Minibinder design against a Pseudonocardia DUF397 domain-containing protein

Target sequence: MDGAPTQWMGEFDMHHEDRNGLSAALLPGAVWRKSSFSGHQGNCVEVAELESGEVAVRNSRFPTGPALVFTPAEWTAFVGGVEQGEFPA

Starting binder: DNSFYAMLIKLFKVLLRMLKDPKVRKEIISLIKDLEKEAEKGGSIEKLESYIKKAGEIVKKDPNPEAKQMFELIKDLHLIFIDLIKKKQ

This is the structural model for those sequences.
Amino acid sequence: MDGAPTQWMGEFDMHHEDRNGLSAALLPGAVWRKSSFSGHQGNCVEVAELESGEVAVRNSRFPTGPALVFTPAEWTAFVGGVEQGEFPA
Amino acid sequence: DNSFYAMLIKLFKVLLRMLKDPKVRKEIISLIKDLEKEAEKGGSIEKLESYIKKAGEIVKKDPNPEAKQMFELIKDLHLIFIDLIKKKQ
């Protein structure tokens, strides 16, 4: 899979539908656990790795509420940004 | 590198899909466009937080409770990442 906007999927490949906003309860096989990052801001953010390799995020106060879903590339970029201090004061 | 701006743009687009009131949707579309322009300028963490505050006031007007839940998750995730960046400094 090559190409900047759809690096790991083909341009017309719709097998991995955008699941952002879908109820966290509808993400089968998700094992929700407290993220190591959420320990700094309280216990509200939980993370699950999906079978696709994607990372799902939910608010633990709304376990059936809408989830966020990140591709592995997106998640790696965001975590790397934190470690590199891309948002200094 | 604007990884946090890229992340927030993604998340506001997810939020947009959940909004039911056309006027609220138009306000969020405008906010996303402003955010995209600011990201091209390099972006600052102070301005990023102002966009999150504006989105919160806009989303309160929408009747969909799931959009409000999604906004709270977006805000919590942003705060966790910002706090982690500050601790590394």

All structures and changes in binding described here are computational predictions, and none has been checked by experiment.

1. The first candidate is L84Q. Leu84, in binder helix 4, rests against target Phe37 and Val82. The replacement is predicted to be neutral, and the starting binder remains the working design. Gln84 reaches both partners, although binder Ile85 loses target Val82. The site appears to accept a polar tip on a side chain of similar length.

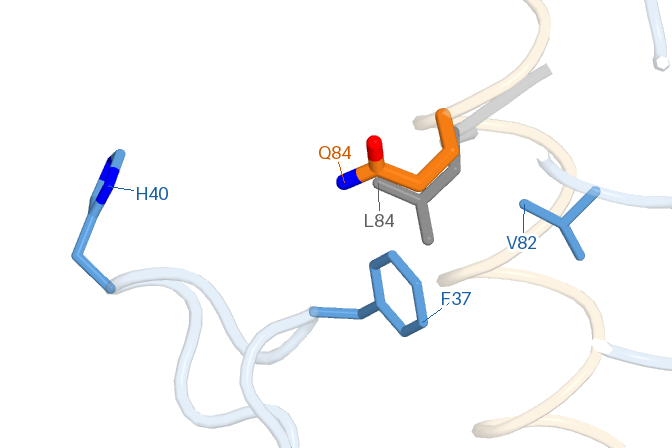
L84Q beside target Phe37, His40 and Val82, with the old side chain in gray, the new one in orange and target residues in blue. Each close-up shows one of several predicted models, with close polar atoms joined by dashes; only those that persist from model to model count as bonds in the text.

2. D1A changes the binder's first residue, a loop aspartate that only grazes target Glu86. Predicted affinity holds level, and the edit is not kept. Ala1 has no lasting partner, and binder Phe4 and Ile85 lose target Phe87 and Val82, respectively. These peripheral contacts seem to matter little.

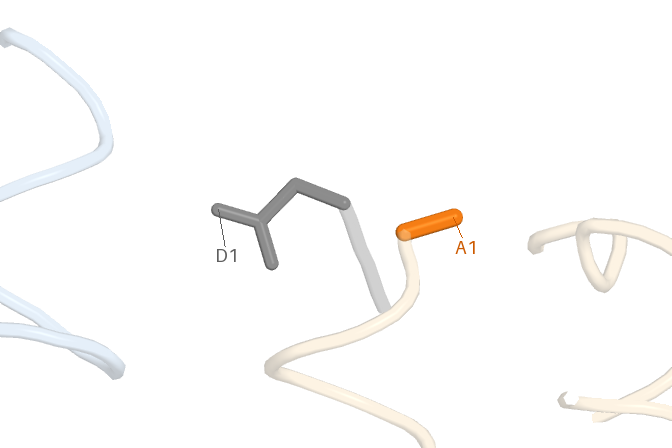
D1A, with the old binder overlaid on the new pose and no target residue near enough to draw.

3. L84F puts an aromatic ring in place of the binder leucine that touches target Phe37 and Val82. The candidate scores about even with the working design and is set aside. Phe84 keeps both partners, but binder Phe4 leaves target Val82 and Phe87, and binder Arg17 loses its salt bridge to target Asp18. Extra hydrophobic bulk brings no evident net gain here.

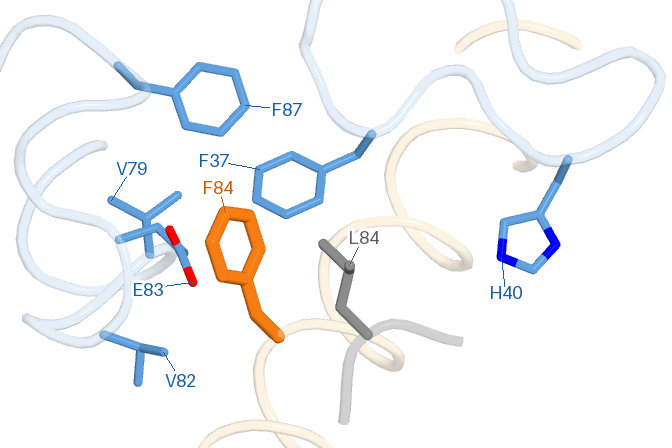
L84F among target Phe37, His40, Val79, Val82, Glu83 and Phe87.

4. Next is S3P/Y5I/V14L/K87H. In binder helix 1, Ser3 hydrogen-bonds to target Glu86, Tyr5 lies against target Phe87 and Val14 meets target Asn20; binder Lys87, in helix 4, has no regular partner. The combination is predicted to be deleterious and is dropped. Pro3 trades the hydrogen bond for contact with target Phe87, Ile5 loses touch with the target, Leu14 retains Asn20, and His87 stays unengaged. The lost hydrogen bond and aromatic contact are plausible costs, but no single replacement can be blamed.

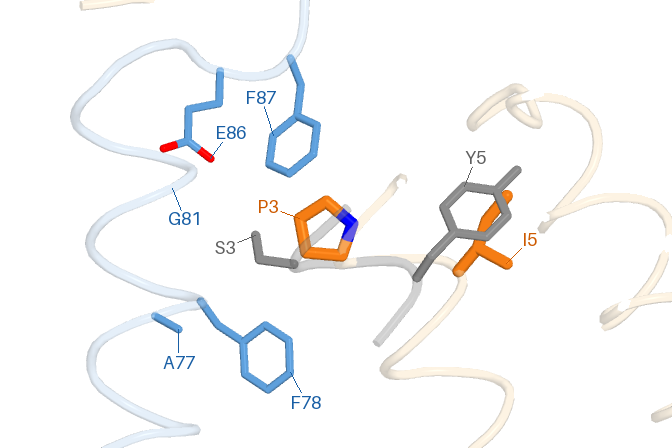
S3P and Y5I near target Ala77, Phe78, Gly81, Glu86 and Phe87.

5. The candidate is D1S/K10F/L73N/F81L. Binder Asp1 grazes target Glu86. Binder Lys10, in helix 1, hydrogen-bonds to the backbone of target Val69, touches Phe70 and forms a salt bridge with Glu74. In binder helix 4, Leu73 sits on target strand residues Val57, Arg58, Asn59 and Leu68, while Phe81 meets target Val82. Predicted affinity rises, and this becomes the working design.

Asn73 keeps the leucine's neighbors and adds hydrogen bonds to the backbone of target Val57 and Pro66. Nearby, binder Glu72 gains a backbone hydrogen bond with target Asn59 and contact with Phe62, and binder Ile74 reaches target Leu68. Ser1 is free, Phe10 only brushes target Asn20 and Glu74, and Leu81 retains target Val82. Binder Arg17 loses its hydrogen bond to target Asn20, and binder Ile45 leaves target Phe87. A leucine-sized amide that satisfies backbone polar groups is an attractive explanation, though the four edits share the credit.

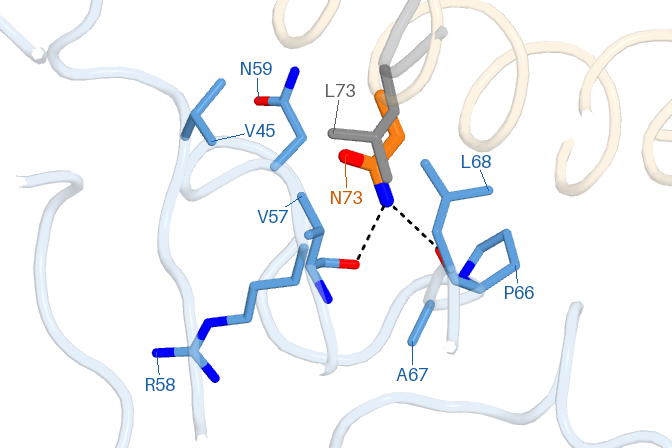
L73N among target Val45, Val57, Arg58, Asn59, Pro66, Ala67 and Leu68.

6. L11F/R17Y places two aromatics in binder helix 1, where Leu11 contacts target Leu68 and Phe70 and Arg17 pairs with target Asp18. The candidate scores far below the working design in the prediction and is discarded. The binder settles in a different position: Phe11 keeps the leucine's partners, Tyr17 meets target Phe12 in place of the salt bridge, and binder Asn73 no longer rests against target Val57. Crowding at position 11, the missing charge pair or both could be responsible.

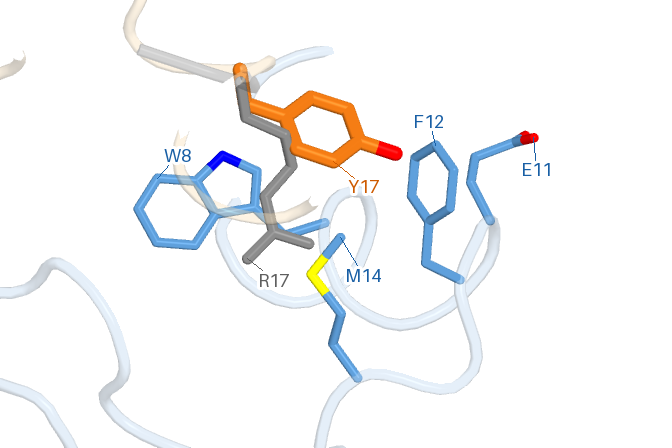
R17Y near target Trp8, Glu11, Phe12 and Met14, with the old binder overlaid on the new pose.

7. N73R replaces the binder asparagine that hydrogen-bonds to the backbone of target Val57 and Pro66 and lies against Val57, Arg58, Asn59 and Leu68. Predicted affinity falls sharply, so Asn73 stays. The model cannot place this binder reliably, which leaves no new contacts to interpret. A long, charged side chain probably fits poorly in a site that has housed compact, neutral leucine and asparagine.

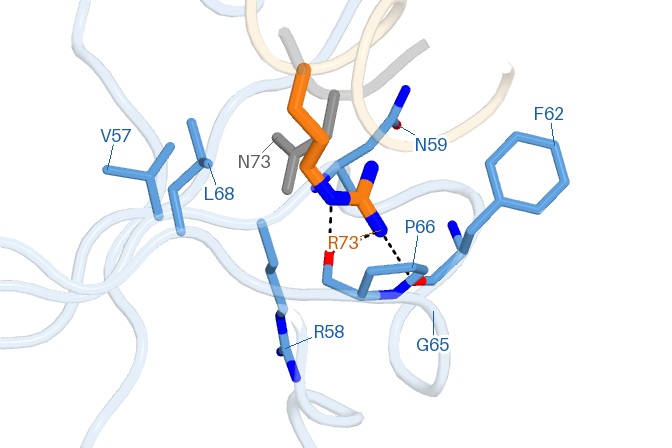
N73R with target Val57, Arg58, Asn59, Phe62, Gly65, Pro66 and Leu68.

8. L11P alters the binder helix 1 leucine that touches target Leu68 and Phe70. It is predicted to be neutral and is not adopted. Pro11 retains only Leu68, which binder Val14 now also reaches. Binder Met7 loses target Phe70, and binder Asn73 loses close contact with target Asn59 and Leu68. Proline usually strains a helix, and the contacts do not explain this tolerance, but the full bulk of leucine seems unnecessary.

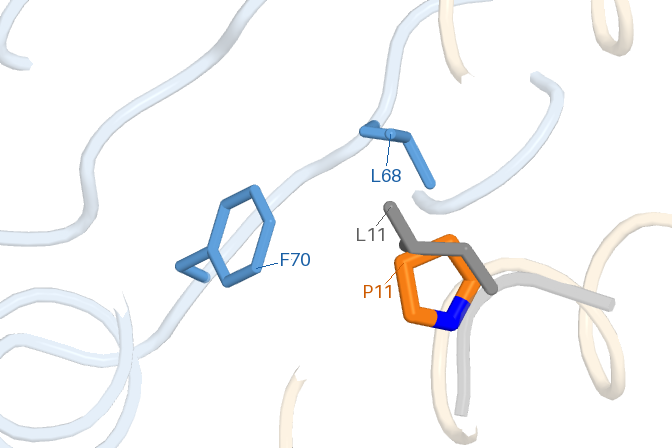
L11P beside target Leu68 and Phe70.

9. In L81H, the residue replaced is the binder helix 4 leucine resting on target Val82. The candidate scores below the working design, which is retained. His81 contacts target Phe78 and hydrogen-bonds to its backbone, and the binder moves on the target. Binder Asn73 gains a backbone hydrogen bond to target Asn59 but loses its hold on Val57, while binder Glu72 loses its bond to Asn59. A polar ring may suit this hydrophobic patch less well than leucine, with effects that spread along the helix.

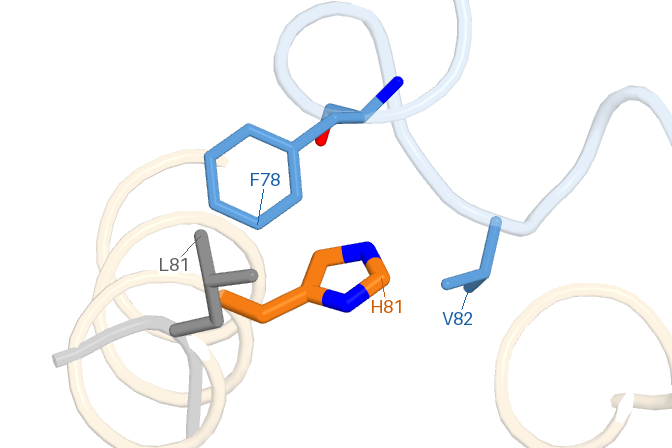
L81H beside target Phe78 and Val82.

10. A6K/L84K introduces two lysines. Binder Ala6, in helix 1, is just within reach of target Phe78, and binder Leu84 touches target Phe37 and Val82. The pair is predicted to be beneficial and enters the working design. Lys6 still only skims Phe78, and Lys84 keeps Phe37 alone. Elsewhere, binder Phe10 gains target Phe78, binder Asp76 gains target Asn43, and binder Ile80 gains target Cys44. Lysine's hydrocarbon stem can cover a ring while its charge stays in water, and added positive charge may suit this acidic target. Neither lysine forms a salt bridge with it, however, and their contributions cannot be separated.

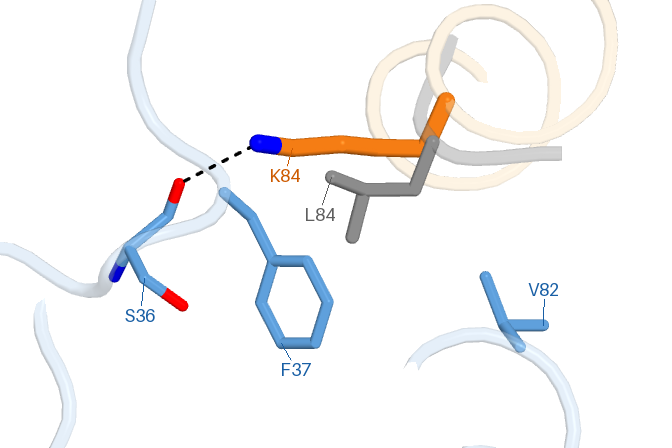
L84K near target Ser36, Phe37 and Val82.

11. K75R changes a binder helix 4 lysine that lies close to the like-charged target Arg61. Predicted affinity falls, and the lysine is kept. Arg75 remains near Arg61, and binder Ile80 loses target Cys44. The replacement preserves the repulsion, and its larger charged group may be harder to accommodate.

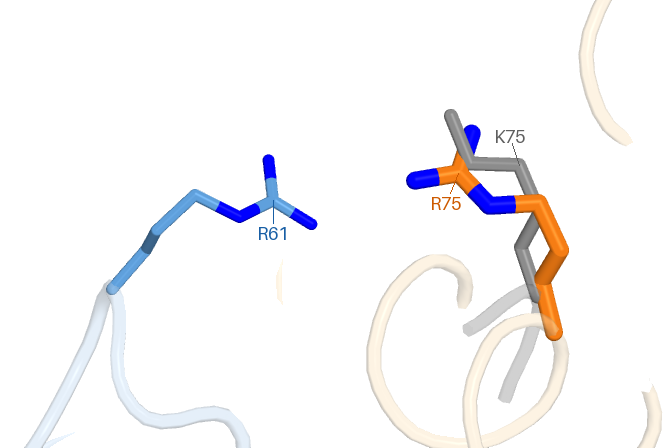
K75R beside target Arg61.

12. L11T puts a small, branched residue in place of the binder leucine contacting target Leu68 and Phe70. This candidate scores above the working design and succeeds it. Thr11 holds both partners, binder Lys84 reaches target Val82, and binder Met7 loses target Phe70. No new hydrogen bond accounts for the predicted gain. A smaller side chain may let the helix seat more comfortably, with threonine keeping the Phe70 contact that proline gave up.

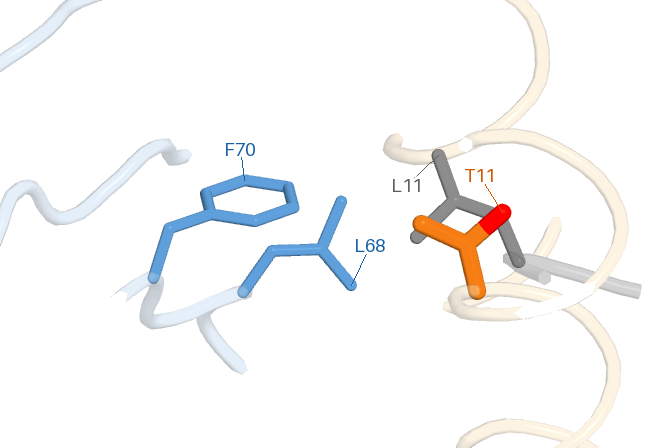
L11T beside target Leu68 and Phe70.

13. V14A/I80T trims two binder side chains. Val14, in helix 1, touches target Asn20, while Ile80, in helix 4, nestles among target Phe37, Ser38, Asn43, Cys44 and Val45. The pair is predicted to be strongly deleterious and is rejected. Ala14 still meets Asn20 and binder Met7 regains target Phe70, but Thr80 makes no persistent contact. Emptying the pocket around Ile80 is the likelier cause, although that edit is not tested alone.

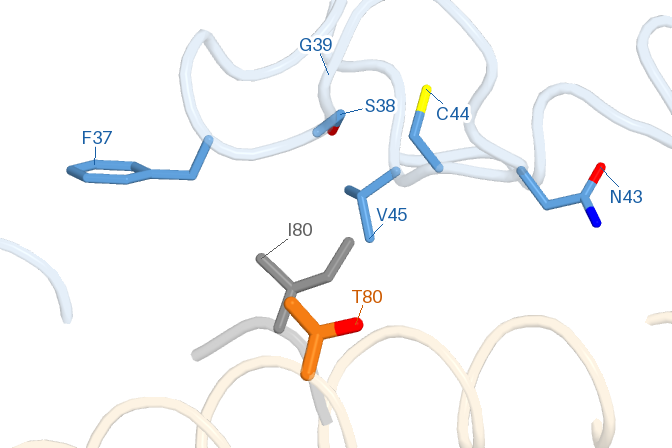
I80T among target Phe37, Ser38, Gly39, Asn43, Cys44 and Val45.

14. F71W/L79D changes two binder helix 4 residues that have no regular target partner. Predicted affinity is essentially unchanged, and neither edit is carried forward. Trp71 and Asp79 also stay out of the interface, while binder Met7 picks up target Phe70. Lying outside the contact surface probably explains why such different side chains are tolerated.

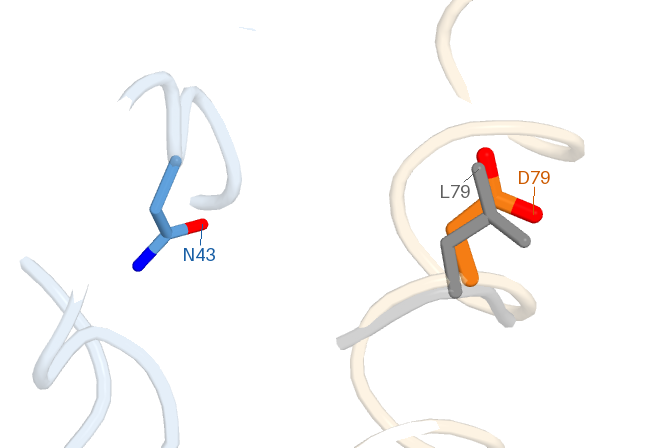
L79D near target Asn43.

15. D83E lengthens a binder helix 4 aspartate that does not consistently reach the target. The candidate scores on a par with the working design, so Asp83 remains. Glu83 extends to target His40, but this contact at the rim, probably exposed to water, appears to add little.

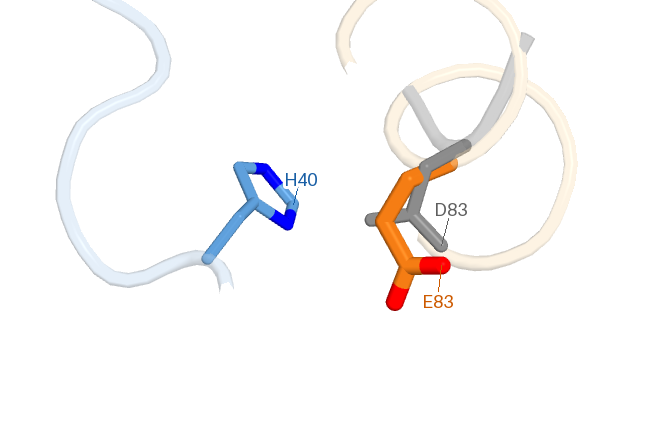
D83E beside target His40.

16. The next candidate is F10V/E66M. Binder Phe10 now lies against target Phe70, Glu74 and Phe78, and binder Glu66, in helix 4, brushes target Pro66. It scores below the working design and is not kept. Val10 falls short of the target, and Met66 remains as marginal as the glutamate. Binder Met7 gains target Phe70, and binder Arg17 exchanges its salt bridge to target Asp18 for a hydrogen bond to the Asn20 backbone. Loss of the ring's coverage of the target phenylalanines is the most plausible cost, though the two edits are not separated.

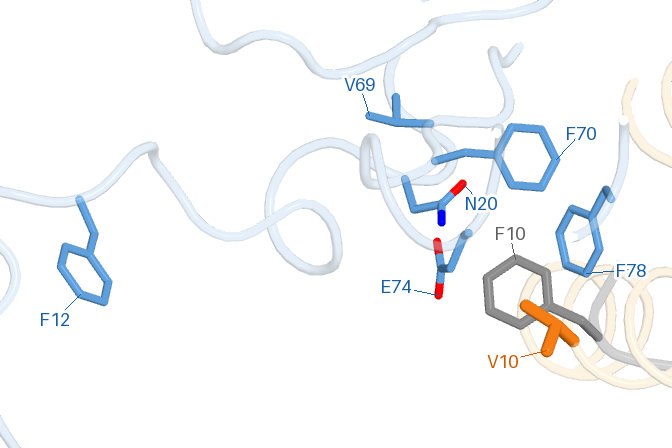
F10V with target Phe12, Asn20, Val69, Phe70, Glu74 and Phe78.

17. M18L/S50E changes binder Met18, which touches target Pro66 from helix 1, and binder Ser50, which has no target partner in helix 3. The pair is predicted to be neutral, and the working design stands. Leu18 keeps the proline contact and Glu50 stays clear of the target. Binder Val14 gains target Leu68, and binder Glu66 closes on target Pro66. Either aliphatic side chain seems adequate at position 18.

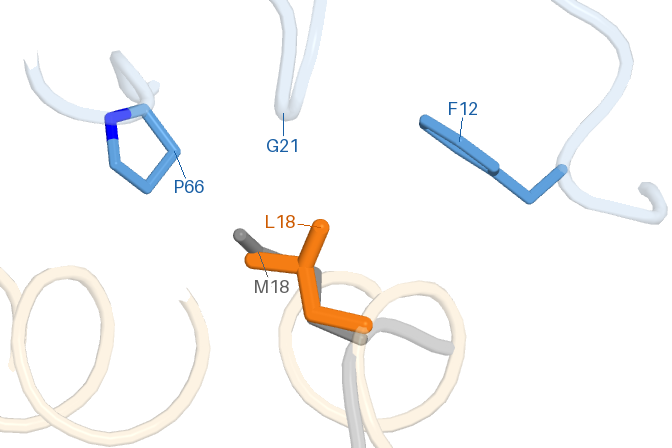
M18L near target Phe12, Gly21 and Pro66.

18. N73D turns an amide into a carboxylate. In the working design, binder Asn73 hydrogen-bonds to the backbone of target Val57, Asn59 and Pro66 and also touches Arg58 and Leu68. Predicted affinity drops steeply, and the replacement is discarded. No dependable bound arrangement emerges. Aspartate has nearly the same shape but cannot donate side-chain hydrogen bonds to backbone carbonyls, and burying its charge is probably costly. Together with the arginine result, this suggests the site needs an uncharged residue.

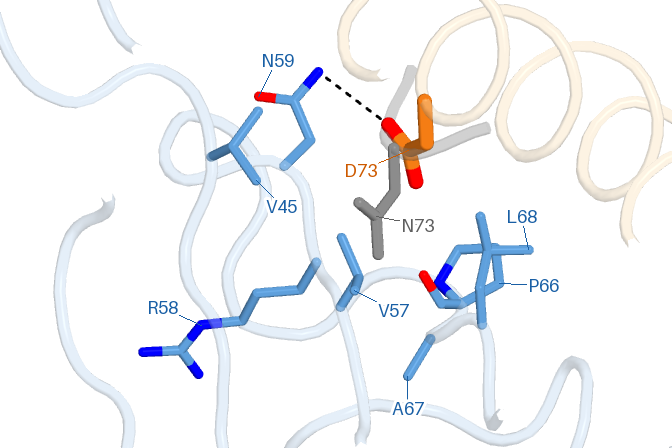
N73D among target Val45, Val57, Arg58, Asn59, Pro66, Ala67 and Leu68.

The best design overall is candidate 12, which carries D1S/A6K/K10F/L11T/L73N/F81L/L84K. Its predicted affinity is far above that of the starting binder, and its interface is modelled with confidence.

Final binder: SNSFYKMLIFTFKVLLRMLKDPKVRKEIISLIKDLEKEAEKGGSIEKLESYIKKAGEIVKKDPNPEAKQMFENIKDLHLILIDKIKKKQ

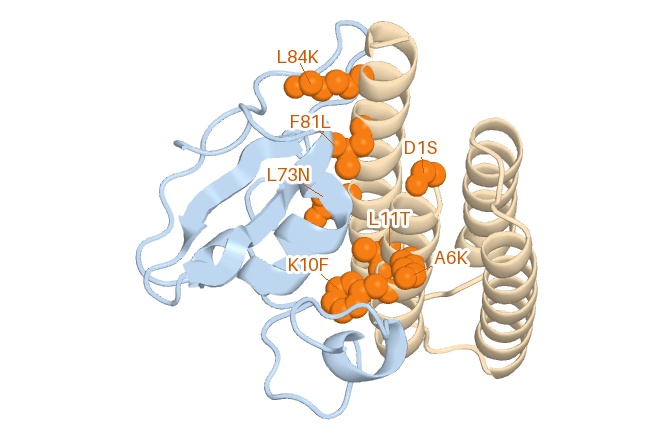
The whole final complex, with the target in pale blue, the binder in pale orange and side chains that differ from the start as orange spheres.

The predictions favor a binder that covers this target's hydrophobic surface with helices 1 and 4 and answers its backbone polar groups with a neutral amide. In helix 4, that means asparagine at binder position 73, bonding to target Val57, Asn59 and Pro66, and a substantial hydrophobic residue such as isoleucine at 80, between target Phe37, Cys44 and Val45. Binder Leu77 and Leu81 extend the nonpolar face, and binder Glu72 and Asp76 form salt bridges with target Arg61 in the final model. Position 84 is permissive, accepting glutamine, phenylalanine or lysine against target Phe37.

In helix 1, the favored pattern is phenylalanine at 10, over target Phe70 and Phe78, and a compact threonine at 11, against target Leu68 and Phe70. Binder Arg17 pairs with target Asp18, and either methionine or leucine at 18 covers target Pro66.

The predictions argue most clearly against either charge at binder position 73, and also against histidine at 81 and arginine at 75. On the weaker evidence of combined edits, they disfavor shrinking Ile80 or Phe10, and placing aromatics at both 11 and 17. The changes tried at binder positions 1, 50, 71, 79 and 83 show no clear predicted benefit of their own.